Student: One glutamate on a loop of the target, an HTH arsR-type domain-containing protein from Spirochaetales, is met by a tyrosine and two arginines from a nanobody. Here are the sequences.

Target: MSDLNTFFNLASDETRLRLIILLSQEELCVCQLCGILNLSQPKVSKHLAKLRAAEYVKTKQKGKFIFYSLNIKNTIITNMIKDIFLHLKEYPSLKEDNNRLAIKDTFLTMCTCNTNF

Starting nanobody: DVQLQASGGGSVQAGGSLRLSCVASQNILDFLSLGWYRQVPGSQRERVALIITRATFYAGSVEGRFTISRDNAKNSIYLQMNNLKPEDSAVYYCRARDANIYWGQGTQVTVSS

Here is the predicted structure of the unmutated complex.
């Protein structure tokens, strides 16, 4: 029960929901997430920290970049994510994020999210 | 341990068709998503098609020509590739995802003009 409550509280925020949907598809760094979401790095990093603290995302270093990916094993939650994809076109922000995912690598060159921090 | 075995690549002339297959070692219903990616030498692996339950998503360059499908009884996904173009030449990889990402070995597709 508390795992479901934690997820619903985190996903009630629009930015965190958009992050969950993107990270369920691909491994992405903060720069790519900022570019796709069209949001500032401080805002995206703040929300990623909340998801990471709950262990809903995990990190992996690839070269000089840190990549995030979804780390959710609860089948009720993963089934809800699957249902969102069935209805993606009904939610313009999620659909636009998914369209911008196709050009994710163009955002790497404008990024400060590397391991040299 | 998840294993993915991709097959069905080969050489065809432009306008031809190929069907790629990928067999998983476990029940494909347990994955969040399954997909096909492709890579040419010197480039990053790009997503071609993704299937999440019944929802399908395609790269713009292949939409209308390629179809991803699955057969749950055979633990398999497929990529039907019609009206092939030389720019579709690449190594094609199947991918499955849960909390982890699993890749099959590649299968070469070569389209000559």
């Amino acid at each position: 029960m508390s795992d479901l409550n934690t997820f619903f509280n985190l996903a009630s925020d629009e930015t965190r929901l958009r992050l969950i949907i993107l990270l369920s598809q691909e491994e992405l760094c903060v720069c790519q997430l900022c570019g796709i979401l069209n949001l500032s790095q401080p805002k995206v990093s703040k929300h990623l920290a909340k998801l990471r603290a709950a262990e809903y995302v995990k990190t992996k270093q690839k070269g000089k970049f840190i990549f995030y990916s979804l780390n959710i094993k609860n089948t009720i939650i993963t089934n809800m994510i699957k249902d969102i994809f069935l209805h993606l076109k009904e939610y313009p922000s999620l659909k636009e994020d998914n369209n911008r995912l196709a050009i994710k690598d163009t955002f790497l060159t404008m990024c400060t999210c590397n391991t040299n921090f | 341990d998840v294993q993915l075995q991709a097959s069905g690549g080969g050489s065809v002339q432009a306008g031809g068709s190929l069907r790629l297959s990928c067999v998983a070692s476990q029940n494909i219903l347990d994955f969040l998503s399954l997909g096909w990616y492709r890579q040419v030498p010197g480039s990053q692996r790009e997503r071609v098609a993704l299937i999440i339950t019944r929802a399908t998503f395609y790269a713009g360059s292949v939409e209308g020509r390629f179809t991803i499908s699955r057969d749950n009884a055979k633990n398999s996904i497929y990529l039907q590739m019609n009206n092939l173009k030389p720019e579709d030449s690449a190594v094609y990889y199947c991918r499955a995802r849960d909390a982890n990402i699993y890749w099959g070995q590649g299968t070469q597709v070569t389209v000559s003009s």

What surrounds that glutamate?

Tutor: Numbering sequentially along each chain, it is target E26, held by binder Y37, R47 and R95. The binder's CDR1 and CDR2 lie against a helical stretch carrying target K82, F85, L86 and L88, while CDR3 reaches target S24, K58 and K73. Every structure and binding outcome here is computed, with nothing measured.

Student: Each variant mutates the binder in the best design so far and is compared with it. Is predicted binding worse or better with R95H and I101R?

Tutor: Much worse, with no reliable pose. In CDR3, R95 forms a salt bridge with target E26 and hydrogen-bonds to the backbone of Q25, while I101 rests against target E27. Histidine is shorter and mostly neutral, so it probably cannot replace that bridge, though I101R may also contribute. The starting design stays.

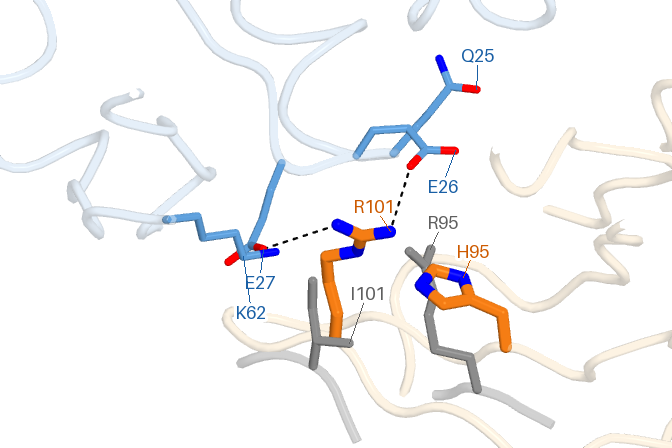
I101R and R95H near target Q25, E26 and E27, with old side chains gray, new ones orange and target residues blue. Here and below, any dashes link polar atoms that lie close in one sampled model; the text follows the consensus of the predictions, so the two can differ.

Student: True or false: L32D, L50I and F57Y would favor binding.

Tutor: False; they are predicted to disfavor it strongly, and the pose becomes uncertain. L32 in CDR1 sits against target S24, I81 and K82. In CDR2, F57 lies on target F85 and L88, and L50 grazes Q25. Burying a charged aspartate in place of leucine could be costly, but the three effects cannot be separated.

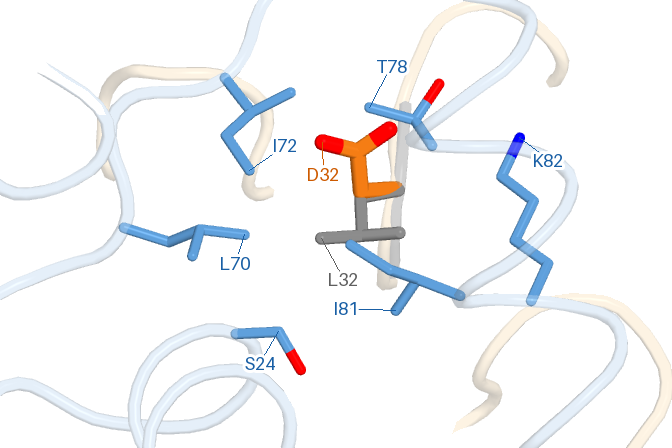
L32D near target S24, I81 and K82, overlaid on the earlier pose.

Student: Tell me plainly whether L29S, D30N and R97Q help or harm.

Tutor: They harm predicted binding greatly, leaving no trustworthy placement. In CDR1, L29 only brushes target K82 and D30 has no steady partner. R97 in CDR3, however, hydrogen-bonds to the backbone of target L23, S24 and L70. Backbone carbonyls suit a long, positive donor, so the shorter, neutral glutamine is a plausible culprit.

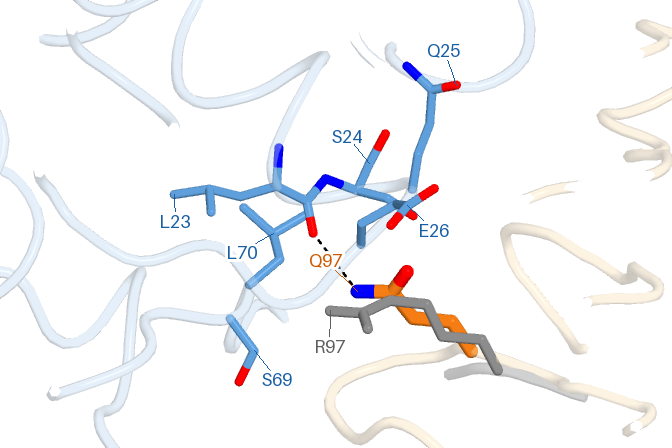
R97Q near target L23, S24 and L70.

Student: Are L50M and F57Y expected to increase affinity?

Tutor: No; a large decrease is expected, without a dependable pose. Tyrosine adds a hydroxyl to the ring that meets the nonpolar target F85 and L88, where it may lack a partner. Both variants containing F57Y fare badly, but both also alter L50 beside target Q25, so either position could be responsible.

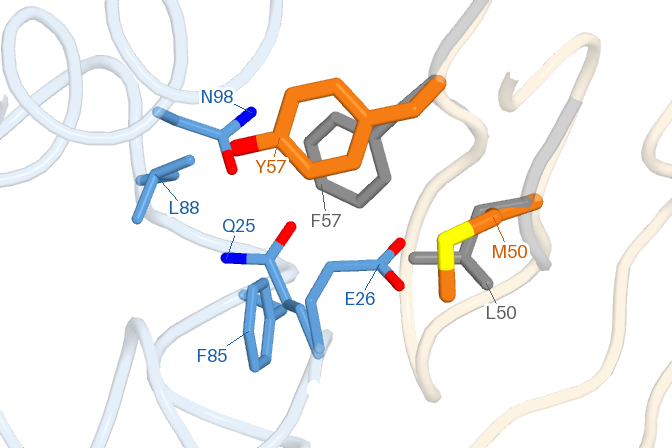
F57Y and L50M near target Q25, F85 and L88, overlaid on the earlier pose.

Student: Do L29D, R97K and A99S leave binding unchanged?

Tutor: No, predicted binding goes up sharply, and this becomes the best design so far. Where L29 hardly reaches target K82, D29 makes a hydrogen bond to it through its own backbone. K97 gives up arginine's hydrogen bonds and lies against target S24 and Q25, keeping the positive charge. In CDR3, S99 retains alanine's backbone bond to target K58 and trades a contact with K73 for a hydrogen bond to the target's I72 backbone. The added polar contacts may explain the gain, but the credit is shared, and all three mutations carry forward.

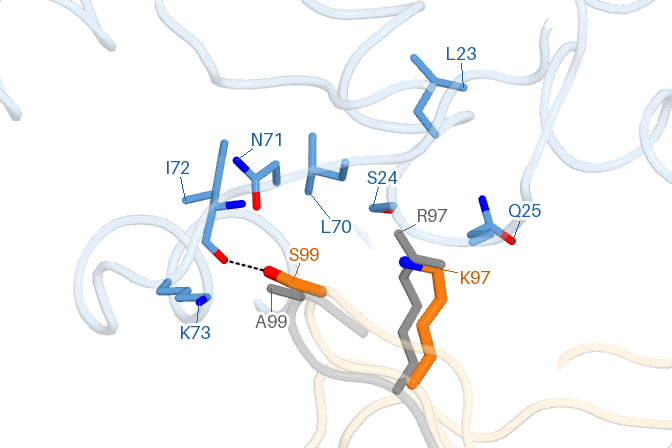
R97K and A99S near target S24, Q25, I72 and K73.

Student: Do F31G and R54F favor binding or disfavor it?

Tutor: They strongly disfavor it in the prediction, which finds no convincing pose. F31 bonds to target K82 through its backbone. Glycine could do that too, but its flexibility may loosen CDR1. R54 in CDR2 only skims target L86, so the contacts alone do not explain the loss.

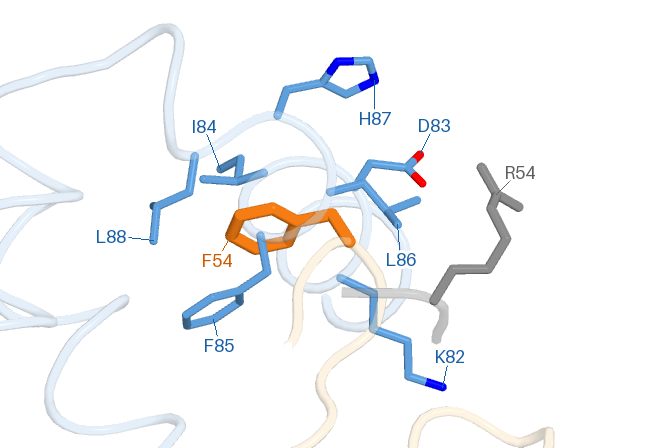
R54F near target F85, L86 and H87, overlaid on the earlier pose.

Student: Is predicted binding worse or better with L32F, T53R and R54Y?

Tutor: Far worse. F32 keeps leucine's contacts and adds target F85. R53 in CDR2 stays against target K82, as threonine does, and adds hydrogen bonds to target N79 and a salt bridge with target D83. Y54 still only skims target L86. Yet binder D29 loses its bond to target K82, and binder S99 its bond to target I72. The bulkier residues may shift the binder, so new local contacts need not mean a better fit overall.

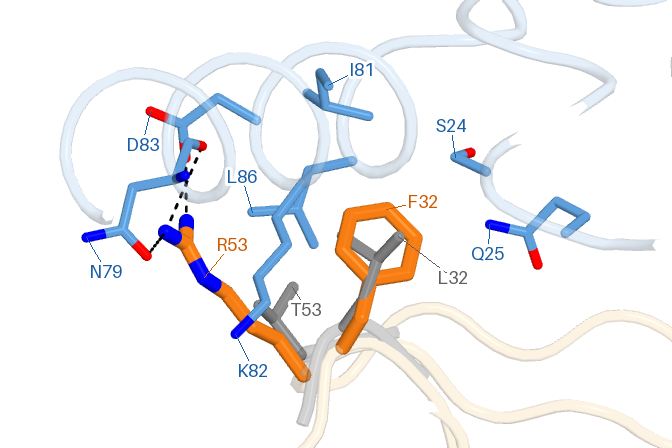
L32F and T53R near target S24, N79, K82 and D83.

Student: True or false: L32V, F57L and N100S would favor binding.

Tutor: False; the prediction is far poorer and the placement unreliable. All three side chains shrink. Valine offers less surface to target I81 and K82, leucine removes the ring against target F85, and serine may fall short of target K58, to which N100 in CDR3 hydrogen-bonds. Any of these could matter.

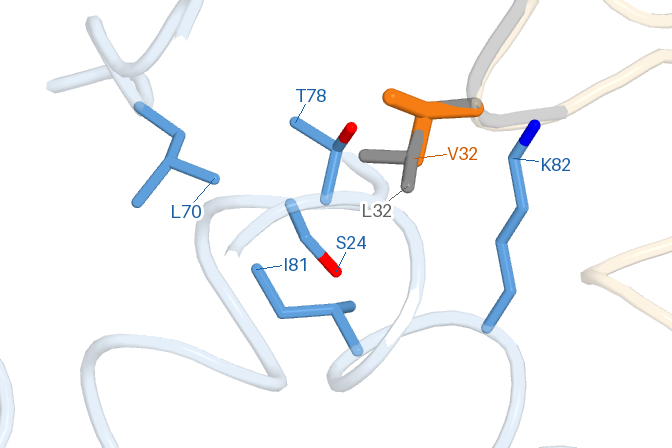
L32V near target S24, I81 and K82, overlaid on the earlier pose.

Student: Tell me plainly whether K97H and S99D help or harm.

Tutor: They do great harm to predicted binding, and no clear pose emerges. Histidine lacks lysine's reach and dependable charge beside target S24 and Q25. Serine's hydroxyl can donate a hydrogen bond to the target's I72 backbone, whereas aspartate normally only accepts them. Both mutations plausibly weaken CDR3's hold.

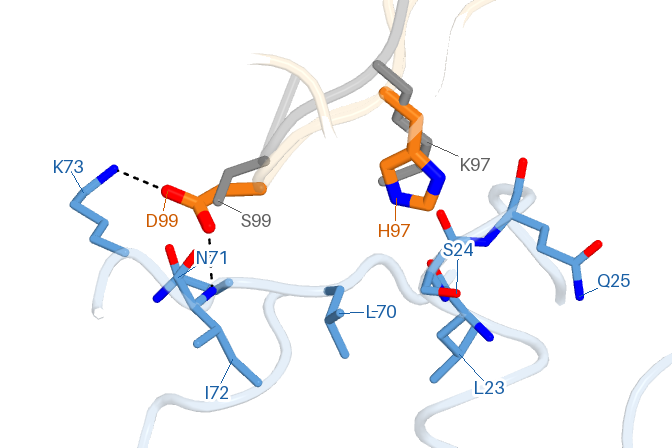
K97H and S99D near target S24, Q25 and I72.

Student: Are D29E, L32Q and S99W expected to increase affinity?

Tutor: No; a steep decrease is expected, with the pose in doubt. Tryptophan may crowd the spot between target K58 and I72 that accommodates alanine or serine. Glutamine puts a polar group where leucine meets target I81. D29E keeps the charge, and the bond to target K82 uses the backbone, so its part is less clear.

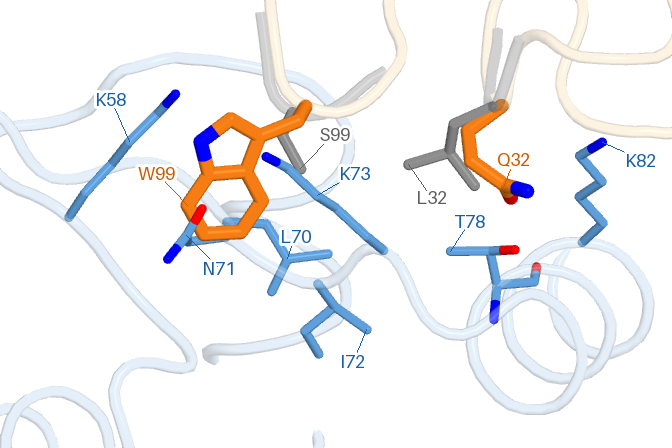
S99W and L32Q near target K58, I72, T78 and K82, overlaid on the earlier pose.

Student: Do R54Y and R95N leave binding unchanged?

Tutor: No, predicted binding drops heavily, and the binder is no longer placed with confidence. Asparagine cannot form R95's salt bridge with target E26. That seems a likelier cause than losing R54's glancing contact with target L86, although every variant altering R54 also fares badly.

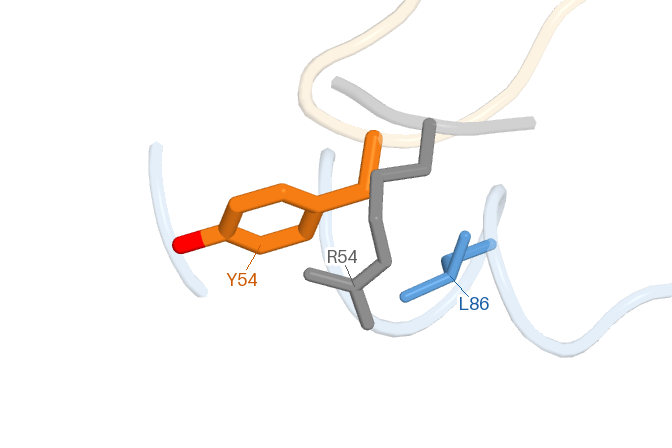
R54Y beside target L86.

Student: Do F31Y, L50I and I52T favor binding or disfavor it?

Tutor: They disfavor predicted binding by a wide margin, with no settled pose. I52 in CDR2 lies against target K82 and F85, and the smaller, polar threonine would cover them less well. L50 now rests on target Q25, where isoleucine's branching may fit differently. Tyrosine could keep F31's backbone bond to target K82, but no mutation is tested alone.

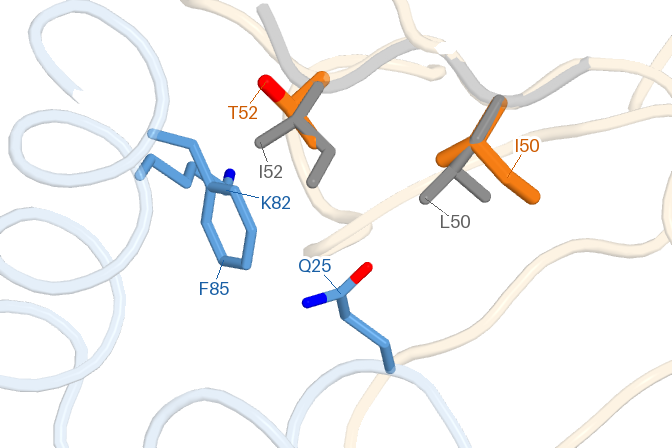
I52T and L50I near target Q25, K82 and F85, overlaid on the earlier pose.

Student: Is predicted binding worse or better with R95N and N100K?

Tutor: Much worse, and the pose is unreliable. R95N again removes a positive partner of target E26, while N100K replaces a hydrogen-bond acceptor for target K58 with a like charge. Replacing R95 goes badly with each accompanying mutation, which suggests that the arginine matters.

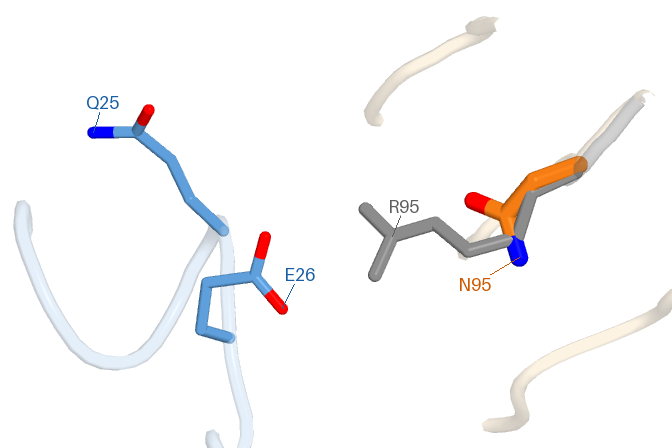
R95N near target Q25 and E26, overlaid on the earlier pose.

Student: True or false: L32D and A55Q would favor binding.

Tutor: False; a large loss is predicted, with no credible placement. Aspartate again brings charge to leucine's place against target I81. A55 in CDR2 nestles against target L86, where a longer, polar glutamine may not fit. Both trade nonpolar contact for groups that prefer water.

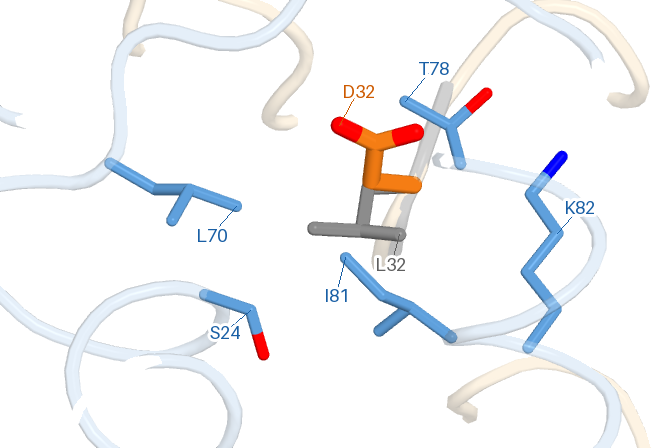
L32D near target S24, I81 and K82, overlaid on the earlier pose.

Student: Tell me plainly whether L32I and A55K help or harm.

Tutor: They harm predicted binding severely, leaving the pose unresolved. Isoleucine keeps leucine's size and nonpolar character beside target I81 and K82, with different branching. Lysine is the more drastic change, putting a long, charged chain where alanine meets target L86, but this pair cannot settle the blame.

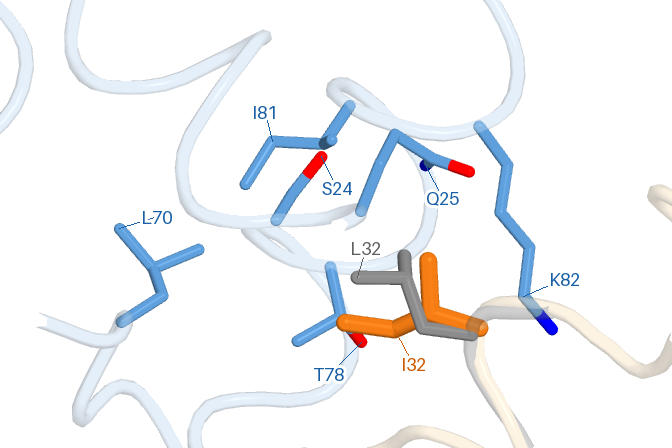
L32I near target S24, T78, I81 and K82.

Student: Are L32I, F57V and N100R expected to increase affinity?

Tutor: No; a large decrease is expected, again without a firm pose. Valine may be too short to span target F85 and L88 as F57 does, and arginine could repel target K58 where N100 bonds to it. With those alongside, the variant says little about I32 itself.

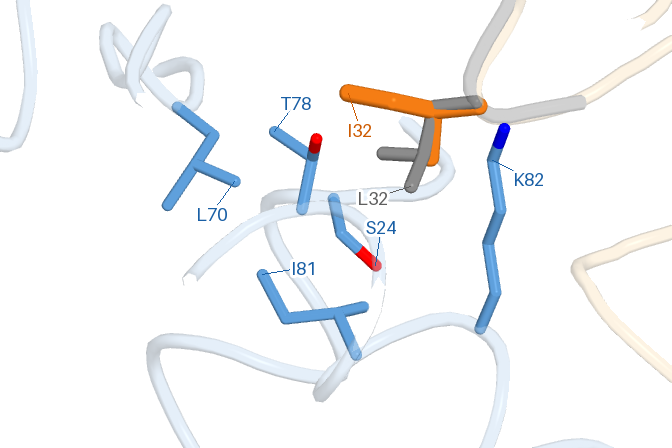
L32I near target T78, I81 and K82, overlaid on the earlier pose.

Student: Do L32I and S33A leave binding unchanged?

Tutor: No, predicted binding rises greatly, and both mutations are kept. I32 rests on target T78, in place of leucine's contacts with S24, I81 and K82. In CDR1, A33 lightly touches target S24, whereas serine has no steady contact. Elsewhere, binder A55 gains contact with target F85, and binder K97 meets target E26 and hydrogen-bonds to the target's L23 backbone. The pair may let the binder seat more closely. The earlier losses with L32I could therefore reflect its companions, or isoleucine may need A33 beside it.

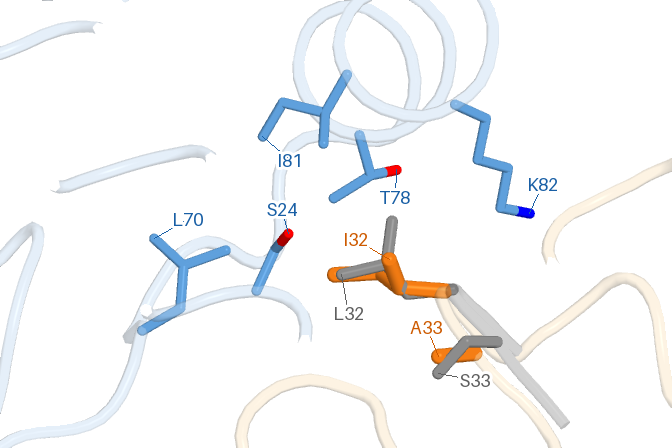
L32I and S33A near target S24, T78, I81 and K82.

Student: Which design is best overall?

Tutor: That last variant, carrying L29D, L32I, S33A, R97K and A99S. It has a confidently modelled interface and far better predicted binding than the start.

Final nanobody: DVQLQASGGGSVQAGGSLRLSCVASQNIDDFIALGWYRQVPGSQRERVALIITRATFYAGSVEGRFTISRDNAKNSIYLQMNNLKPEDSAVYYCRAKDSNIYWGQGTQVTVSS

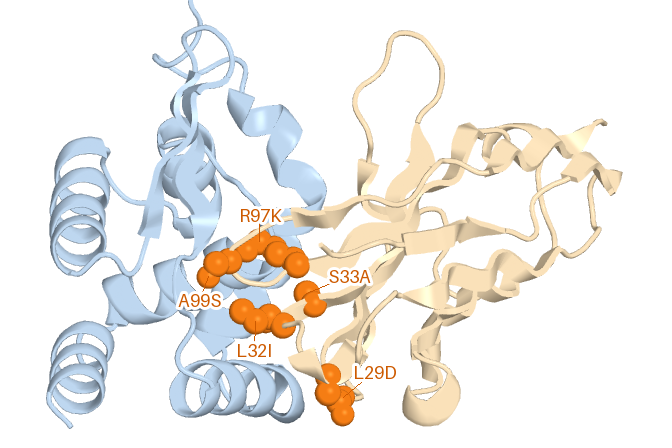
The final complex, with the target pale blue, the binder pale orange and side chains that differ from the start as orange spheres.

Student: What does this target want from a binder?

Tutor: Since the mutations come in groups, preferences at single positions are inferences. The predictions favor keeping binder Y37, R47 and R95 around target Q25 and E26, supplying hydrogen bonds and positive charge. They favor a long, positive K97 near target L23 and S24, a small donor such as S99 for the target's I72 backbone, and neutral N100 for target K58.

Along the helical stretch, they favor nonpolar binder side chains: I32, paired with A33, against target T78, and I52, a small A55 and an aromatic F57 over target F85, L86 and L88. Binder D29 and F31 hold target K82 through their backbones.

They disfavor variants that remove R95, put polar or charged groups at binder 32, 52 or 55, replace F57, put bulk or negative charge at binder 99, or set a positive charge against target K58.